The target was a bacterial putative restriction endonuclease domain-containing protein.

Target sequence: MTSTASEQIRWTTADLELFPDDGKRYEIIDGELFVTRAPHWKHQTACVKVGTQLEIWSNETGLGQVAFAPGIIFNDTDNVIPDVVWVSNQRLSEILDEAGHLIGAPELVIEVLSPGEVQKKRDKQLKLKLYSVQGVQEYWIFDREKETVGIYRRENGVLKLAATLYKEDNLTSSLLPGFSCAVKVCFS

Starting nanobody, numbered sequentially along its chain: EVQLVESGGGLVQPGRSLTLSCAASGFTVSGELMGWYRQAPGKQRELVAAILIDGGKYADSVKGRFTISRDNAKNSIYLQMNSLRPEDTALYYCALADGDYISIKPGRVDYWGQGTQVTVSS

Modelled complex:
């Protein structure tokens, strides 16, 4: 049995240091480069709304922290910037490096889909696989077109779709005891 | 308005060299992530070289034979192709990554030139 090696350029974290400082977002997933311009206004407001509810809950409980667009360096071919993360205080102490990047999986990762089939494949296939391999406990995908939230939970080492939430549902998680956020508020 | 114009292609024998040129207008090449793609008959476009702030990044199939460079005064990038092989035969495109991706999939690069044909045969 033979496999054909890819002739594609494989990008590394070191290559990112040689990119122009142009305000674009650069991510590497399994050596493939993804370049994103400034996100749509509604993408940003969804991030703010869910992030605000997470921040309020986190301050009240003292159990962890939320960050927007943090850099996560899993390895030299997997370097990403998820839209929102929540990380427990103990886990943060384990994975925050001196440069201010995460070097391991937070418990919760949130991505807000941008329009387009390429962006959907990135988040629903490539990032889902990456986060599964790296040990993320929950992965939430916000779909602005459908106004739904896909909830993936880690079961037996793999993130599996556990629920699809609609506008009338509330976001809850066993990671976040007492946390509740109306889905329709995140898309308003 | 962004425009990219490739030139320098042609018919050459194996082992010979060609230099491709890409003249850009509507933006300054010095601050952009750009690259050279190629598409052989019946195959997808593939990224063969990308220009970085300091040097270039190359596909394994061309590393050591191809060199990408930039001339800011002429607002152009170049691809020096040495030791050409029949498998290098393709339509070569200059591309600017001013969108979601620099990837080998054609629909992910925002701006393309018209392409310049390189044919390597005896």
């Amino acid at each position: 049995m033979t496999s054909t090696a890819s002739e594609q350029i494989r990008w590394t974290t070191a290559d990112l240091e040689l990119f122009p400082d142009d305000g674009k977002r650069y991510e590497i997933i399994d050596g493939e480069l993804f370049v994103t311009r400034a996100p749509h206004w509604k993408h940003q407001t969804a991030c703010v709304k869910v992030g605000t509810q997470l921040e309020i809950w986190s301050n009240e409980t003292g159990l962890g922290q939320v960050a927007f667009a943090p850099g996560i360096i899993f390895n030299d071919t997997d370097n990403v910037i998820p839209d929102v993360v929540w990380v427990s205080n103990q886990r943060l102490s384990e994975i925050l490096d001196e440069a201010g990047h995460l070097i391991g999986a937070p418990e919760l990762v949130i991505e807000v889909l941008s329009p387009g089939e390429v962006q959907k494949k990135r988040d629903k296939q490539l990032k889902l696989k990456l986060y599964s391999v790296q040990g993320v406990q929950e992965y939430w995908i916000f779909d602005r077109e459908k106004e739904t939230v896909g909830i993936y939970r880690r079961e037996n080492g793999v993130l599996k779709l556990a629920a699809t939430l609609y506008k009338e549902d509330n976001l809850t998680s066993s990671l976040l005891p007492g946390f509740s956020c109306a889905v329709k508020v995140c898309f308003s | 308005e962004v425009q990219l114009v490739e030139s320098g292609g042609g018919l050459v024998q194996p082992g010979r060299s060609l230099t491709l040129s890409c003249a850009a207008s509507g933006f300054t090449v010095s601050g952009e992530l750009m690259g050279w793609y190629r598409q052989a008959p019946g195959k997808q476009r593939e990224l063969v070289a990308a220009i970085l702030i300091d040097g270039g990044k190359y596909a394994d199939s061309v590393k050591g034979r191809f060199t990408i460079s930039r001339d800011n005064a002429k607002n152009s990038i170049y691809l020096q192709m040495n030791s050409l092989r029949p498998e290098d035969t393709a339509l070569y495109y200059c591309a600017l990554a001013d969108g979601d991706y620099i990837s080998i999939k054609p629909g992910r690069v925002d701006y393309w030139g018209q392409g310049t044909q390189v044919t390597v045969s005896s």

The structures and binding effects described here, however reasonable they seem, were computed rather than measured.

Trial 1 changed the binder's G to W at position 99 and I to W at position 102. G99 had grazed target V35 and T36, and I102 target W11 and L33. Against the start, which served as the working design, predicted binding was weaker. The variant could not be placed reliably on the target, so neither edit could be singled out.

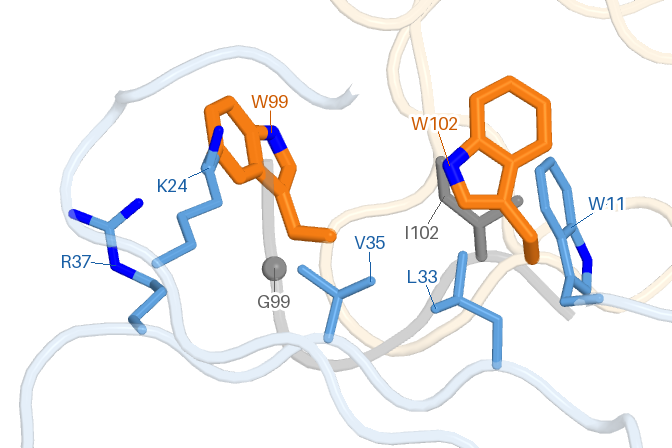
G to W at position 99 and I to W at position 102 near target W11, L33 and V35, with old side chains gray, new ones orange and target residues blue. Here and below, any dashes link polar atoms that lie close in one sampled model; the text goes by what most predictions agree on, which may be fewer bonds.

Trial 2 changed I to F at position 53 and Y to R at position 101. I53 had rested against target L18, F19 and P20, sharing a backbone hydrogen bond with L18, while Y101 had brushed target L33. With these edits introduced, predicted affinity fell. No dependable pose emerged to show why.

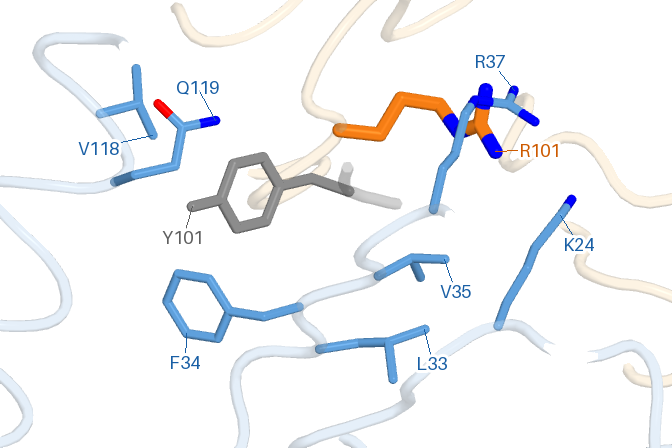
Y to R at position 101, near target L33, F34 and V35.

Trial 3 changed K to V at position 57 and Y to D at position 101. Y101 had only skimmed target L33, whereas K57 had lain against target I9, W11 and D15, with a hydrogen bond to the R10 backbone and a salt bridge to D15. The pair compromised modelled affinity. The new contacts were uncertain, but valine cannot form a salt bridge, a likely cost.

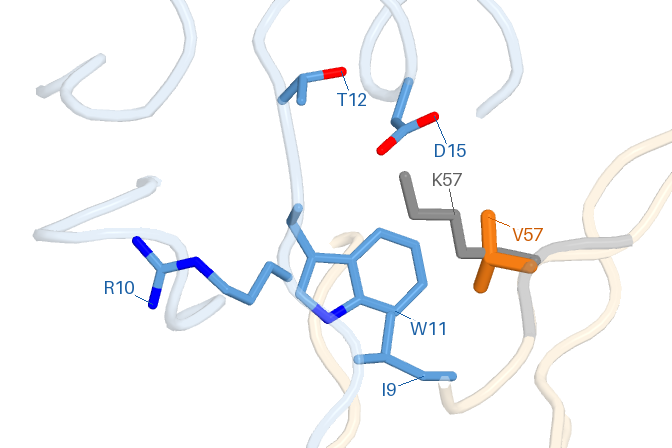
K to V at position 57, overlaid on the working design's pose beside target I9, R10, W11 and D15.

Trial 4 changed Y to P at position 58 and A to D at position 97. Y58 had lightly touched target I9, and the A97 backbone had hydrogen-bonded to target K24. Compared with the working design, computed binding was weaker. The pose was unresolved, though proline may have distorted the backbone beside binder K57.

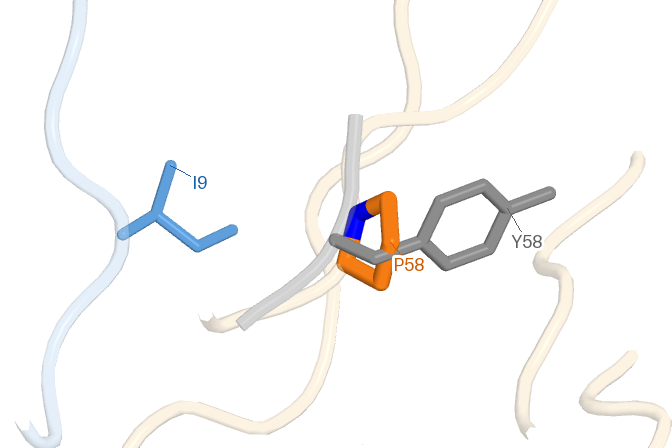
Y to P at position 58, beside target I9.

Trial 5 changed L to Q at position 52 and K to Q at position 105. L52 had nestled against target W11, L18 and F19, while K105 had no lasting partner. With both glutamines in place, predicted affinity dropped. No trustworthy pose was available, but a polar amide probably suited that hydrophobic patch poorly.

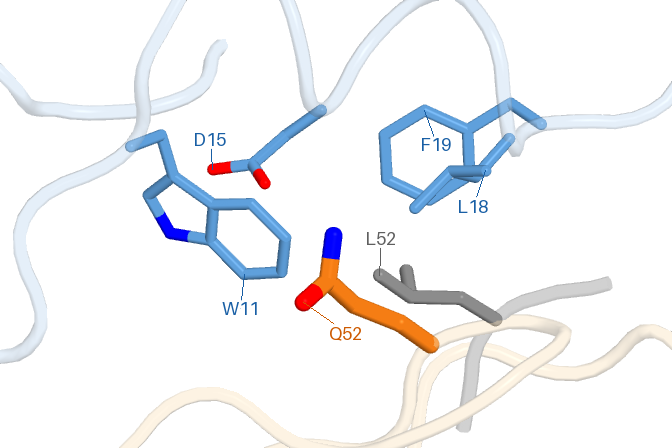
L to Q at position 52, among target W11, L18 and F19.

Trial 6 changed L to A at position 52, facing the same patch, and R to E at position 108, which had no consistent target contact. These edits reduced expected affinity. The placement was again uncertain. Alanine is nonpolar but short, so the patch may have needed leucine's reach as well as its hydrophobicity.

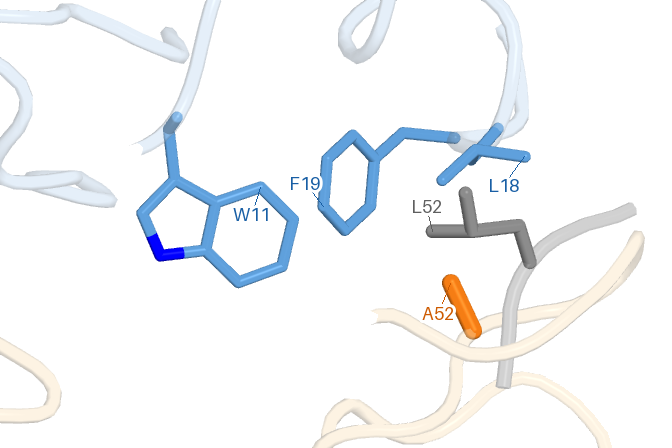
L to A at position 52, facing target W11, L18 and F19.

Trial 7 changed L to R at position 33 and Y to D at position 101. Binder L33 had leaned on target F19, and Y101 had grazed the target's own L33. Relative to the working design, predicted binding was weaker. Without a reliable pose, the cost of putting a charge beside a hydrophobic surface remained only a possible explanation.

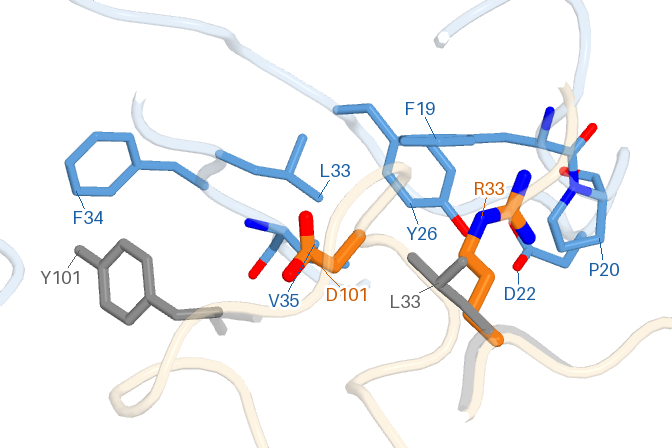
L to R at position 33 and Y to D at position 101, overlaid on the working design's pose near target F19, Y26 and L33.

Trial 8 changed K to H at position 57 and R to L at position 108. K57 had reached along target I9 and W11 to pair with D15, while R108 had no regular partner. After these edits, modelled affinity declined. The contacts could not be established, but histidine, shorter and mostly neutral, probably failed to replace the salt bridge, as valine had.

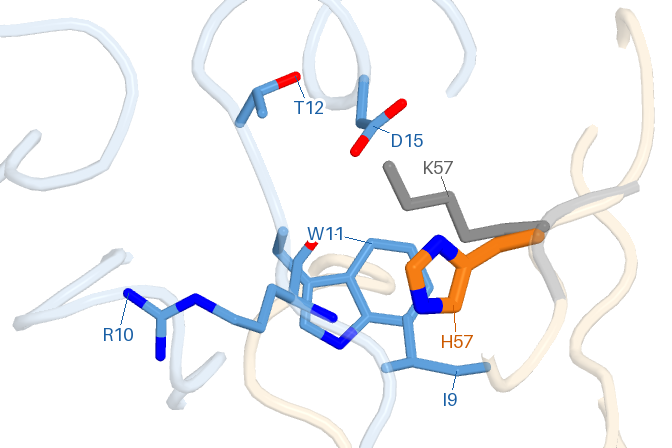
K to H at position 57, overlaid on the working design's pose beside target I9, W11 and D15.

Trial 9 changed A to V at position 50 and Y to L at position 101. A50 had sat against target W11, and Y101 had brushed target L33. The pair roughly conserved predicted affinity, and the start remained the working design. Both nonpolar replacements may have been tolerated, although no firm pose showed how.

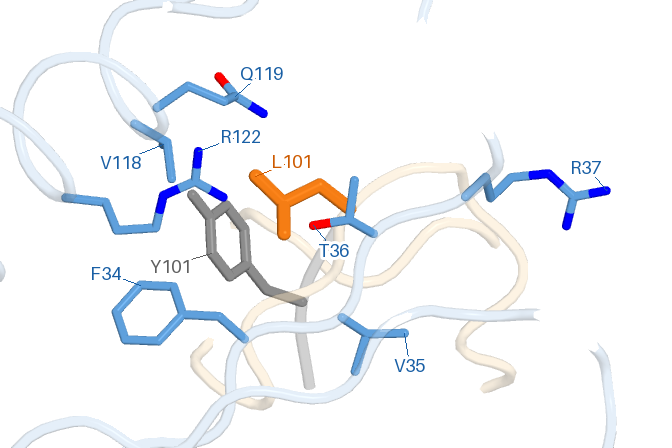
Y to L at position 101, overlaid on the working design's pose near target F34, T36 and Q119.

Trial 10 changed G to V at position 55 and K to S at position 105. Neither old residue had kept in contact with the target. Against the working design, predicted binding was far stronger, and both edits were carried forward. V55 packed against target W11, D15, L18 and F19, while S105 touched and hydrogen-bonded to target E32. The pose also shifted. Binder E32 switched its salt bridge from target K24 to R37, binder L33 moved from target F19 to W11, L52 gained target Y26, and A50 lost target W11. Valine plausibly covered hydrophobic surface that glycine had left bare, but its share could not be separated from serine's.

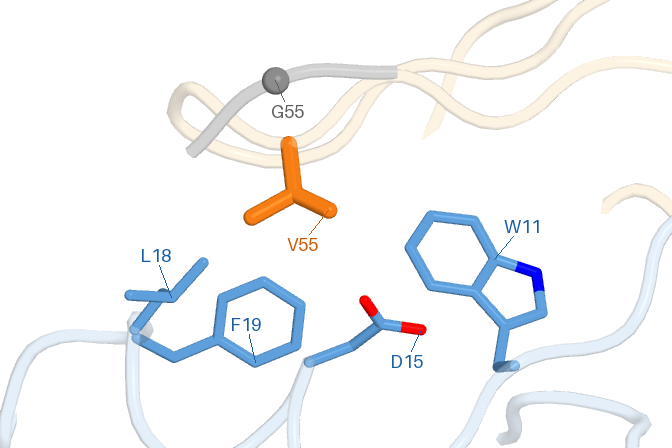
G to V at position 55 among target W11, D15, L18 and F19, with the earlier binder overlaid on the new pose.

Trial 11 changed I to V at position 102 and S to Q at position 105. I102 had packed against target V35 and shared a backbone hydrogen bond with it, and S105 had bonded to target E32. With these edits introduced, computed affinity held about steady, and neither was kept. V102 retained both interactions, while Q105 still touched target E32 but bonded to the target I9 backbone. Such modest rearrangements probably left the interface much as it was.

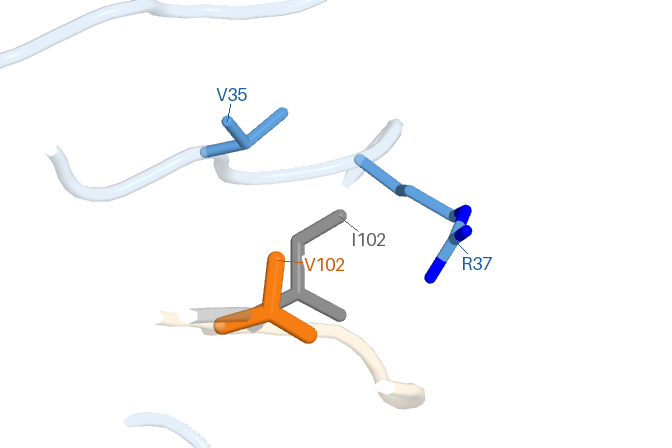
I to V at position 102, beside target V35 and R37.

Trial 12 changed G to I at position 99 and S to N at position 103. The G99 backbone had hydrogen-bonded to target R37, and S103 had bonded to target E32 while resting on F34. The pair severely compromised predicted affinity. I99 only grazed target R37, and N103 skimmed target F34, V118 and Q119. Binder D100 also lost its backbone bond to target R37, and Y101 its contact with target R122. Larger side chains may have kept this CDR3 stretch from lying close to the target.

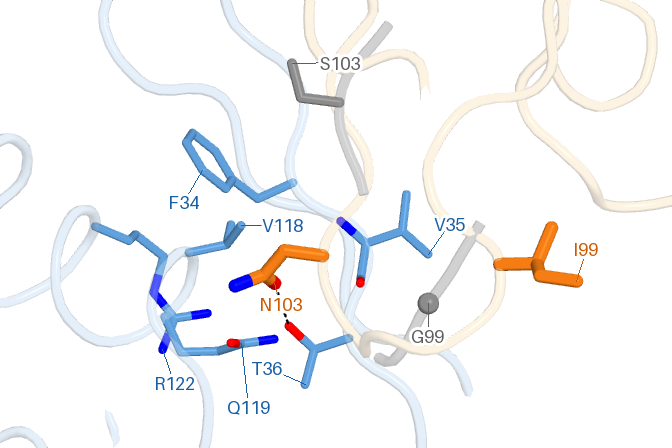
G to I at position 99 and S to N at position 103 near target F34, V118 and Q119, with the earlier binder overlaid on the new pose.

Trial 13 changed I to F at both positions 53 and 102. I53 had contacted target F19 and P20, and I102 had held target V35 through packing and a backbone bond. Compared with the working design, modelled binding was stronger, and both edits were carried forward. Those contacts survived, while F53 added target Y26 and F102 added target R37. The broader rings probably covered more surface, though neither was tested alone. F53 had also appeared in the unfavorable trial 2, so its companion edit or the surrounding design likely mattered.

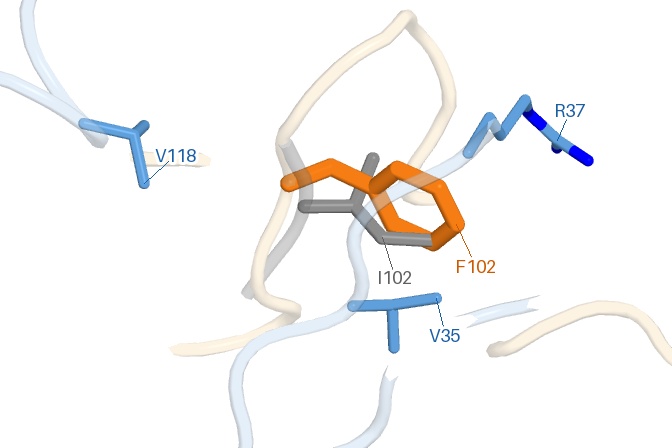
I to F at position 102, near target V35, R37 and V118.

Trial 14 changed L to V at position 33 and F to Y at position 102. Binder L33 had pressed against target W11 and L33, and F102 against target V35 and R37. With this pair introduced, predicted affinity fell sharply. V33 scarcely reached its partners. Y102 hydrogen-bonded to target R37, but its backbone bond moved from target V35 to L33, and binder D98 and D100 lost their bonds to R37. Shortened reach, a displaced loop or both could have been responsible.

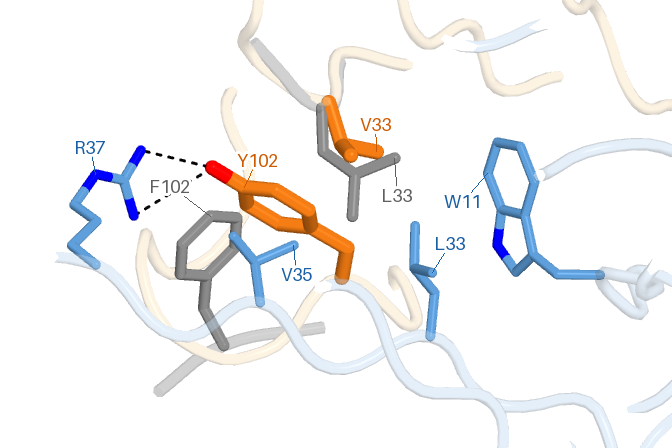
L to V at position 33 and F to Y at position 102 near target W11, L33, V35 and R37, with the earlier binder overlaid on the new pose.

Trial 15 changed A to M at position 50 and F to V at position 102. In the working design, A50 had touched target W11, and F102 target V35 and R37. The edits lowered expected affinity. M50 met target I9 instead, and V102 kept its packing on V35 without the backbone bond or the R37 contact. Because valine had preserved that bond in trial 11, methionine's bulk may have nudged the binder aside, alongside any cost of losing the ring.

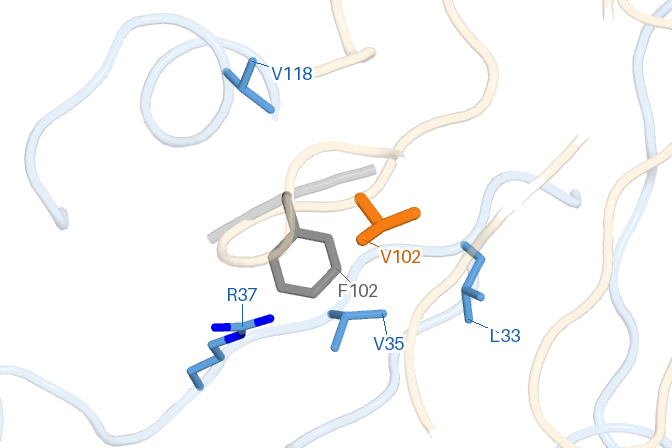
F to V at position 102, near target L33, V35 and R37.

The best design overall came from trial 13 and carried F53, V55, F102 and S105. It was predicted to bind far better than the start, with moderate confidence in its modelled interface.

Final sequence: EVQLVESGGGLVQPGRSLTLSCAASGFTVSGELMGWYRQAPGKQRELVAAILFDVGKYADSVKGRFTISRDNAKNSIYLQMNSLRPEDTALYYCALADGDYFSISPGRVDYWGQGTQVTVSS

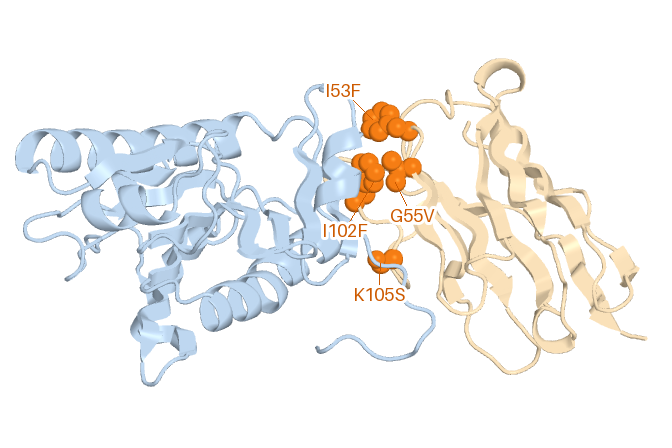
The whole final complex, with the target pale blue, the binder pale orange and side chains that differ from the start as orange spheres.

Since edits came in pairs, the preferences of single positions remained inferences. Over the target patch of W11, L18, F19, P20 and Y26, the predictions favored hydrophobic binder residues: L33, L52, F53 and V55, with a small side chain at position 50. Beside them, they favored the long, positive K57 opposite target D15.

Along target residues 32 to 37, the predictions favored a close-lying CDR3: acidic D98 against target R37, backbone hydrogen bonds from G99, D100 and F102, a nonpolar ring at 102, and small polar serines at 103 and 105 facing target E32. They disfavored variants that shortened binder L33 or L52 or made them polar, removed the charge at 57, put tyrosine at 102, or added substantial bulk at 50, 99 or 103.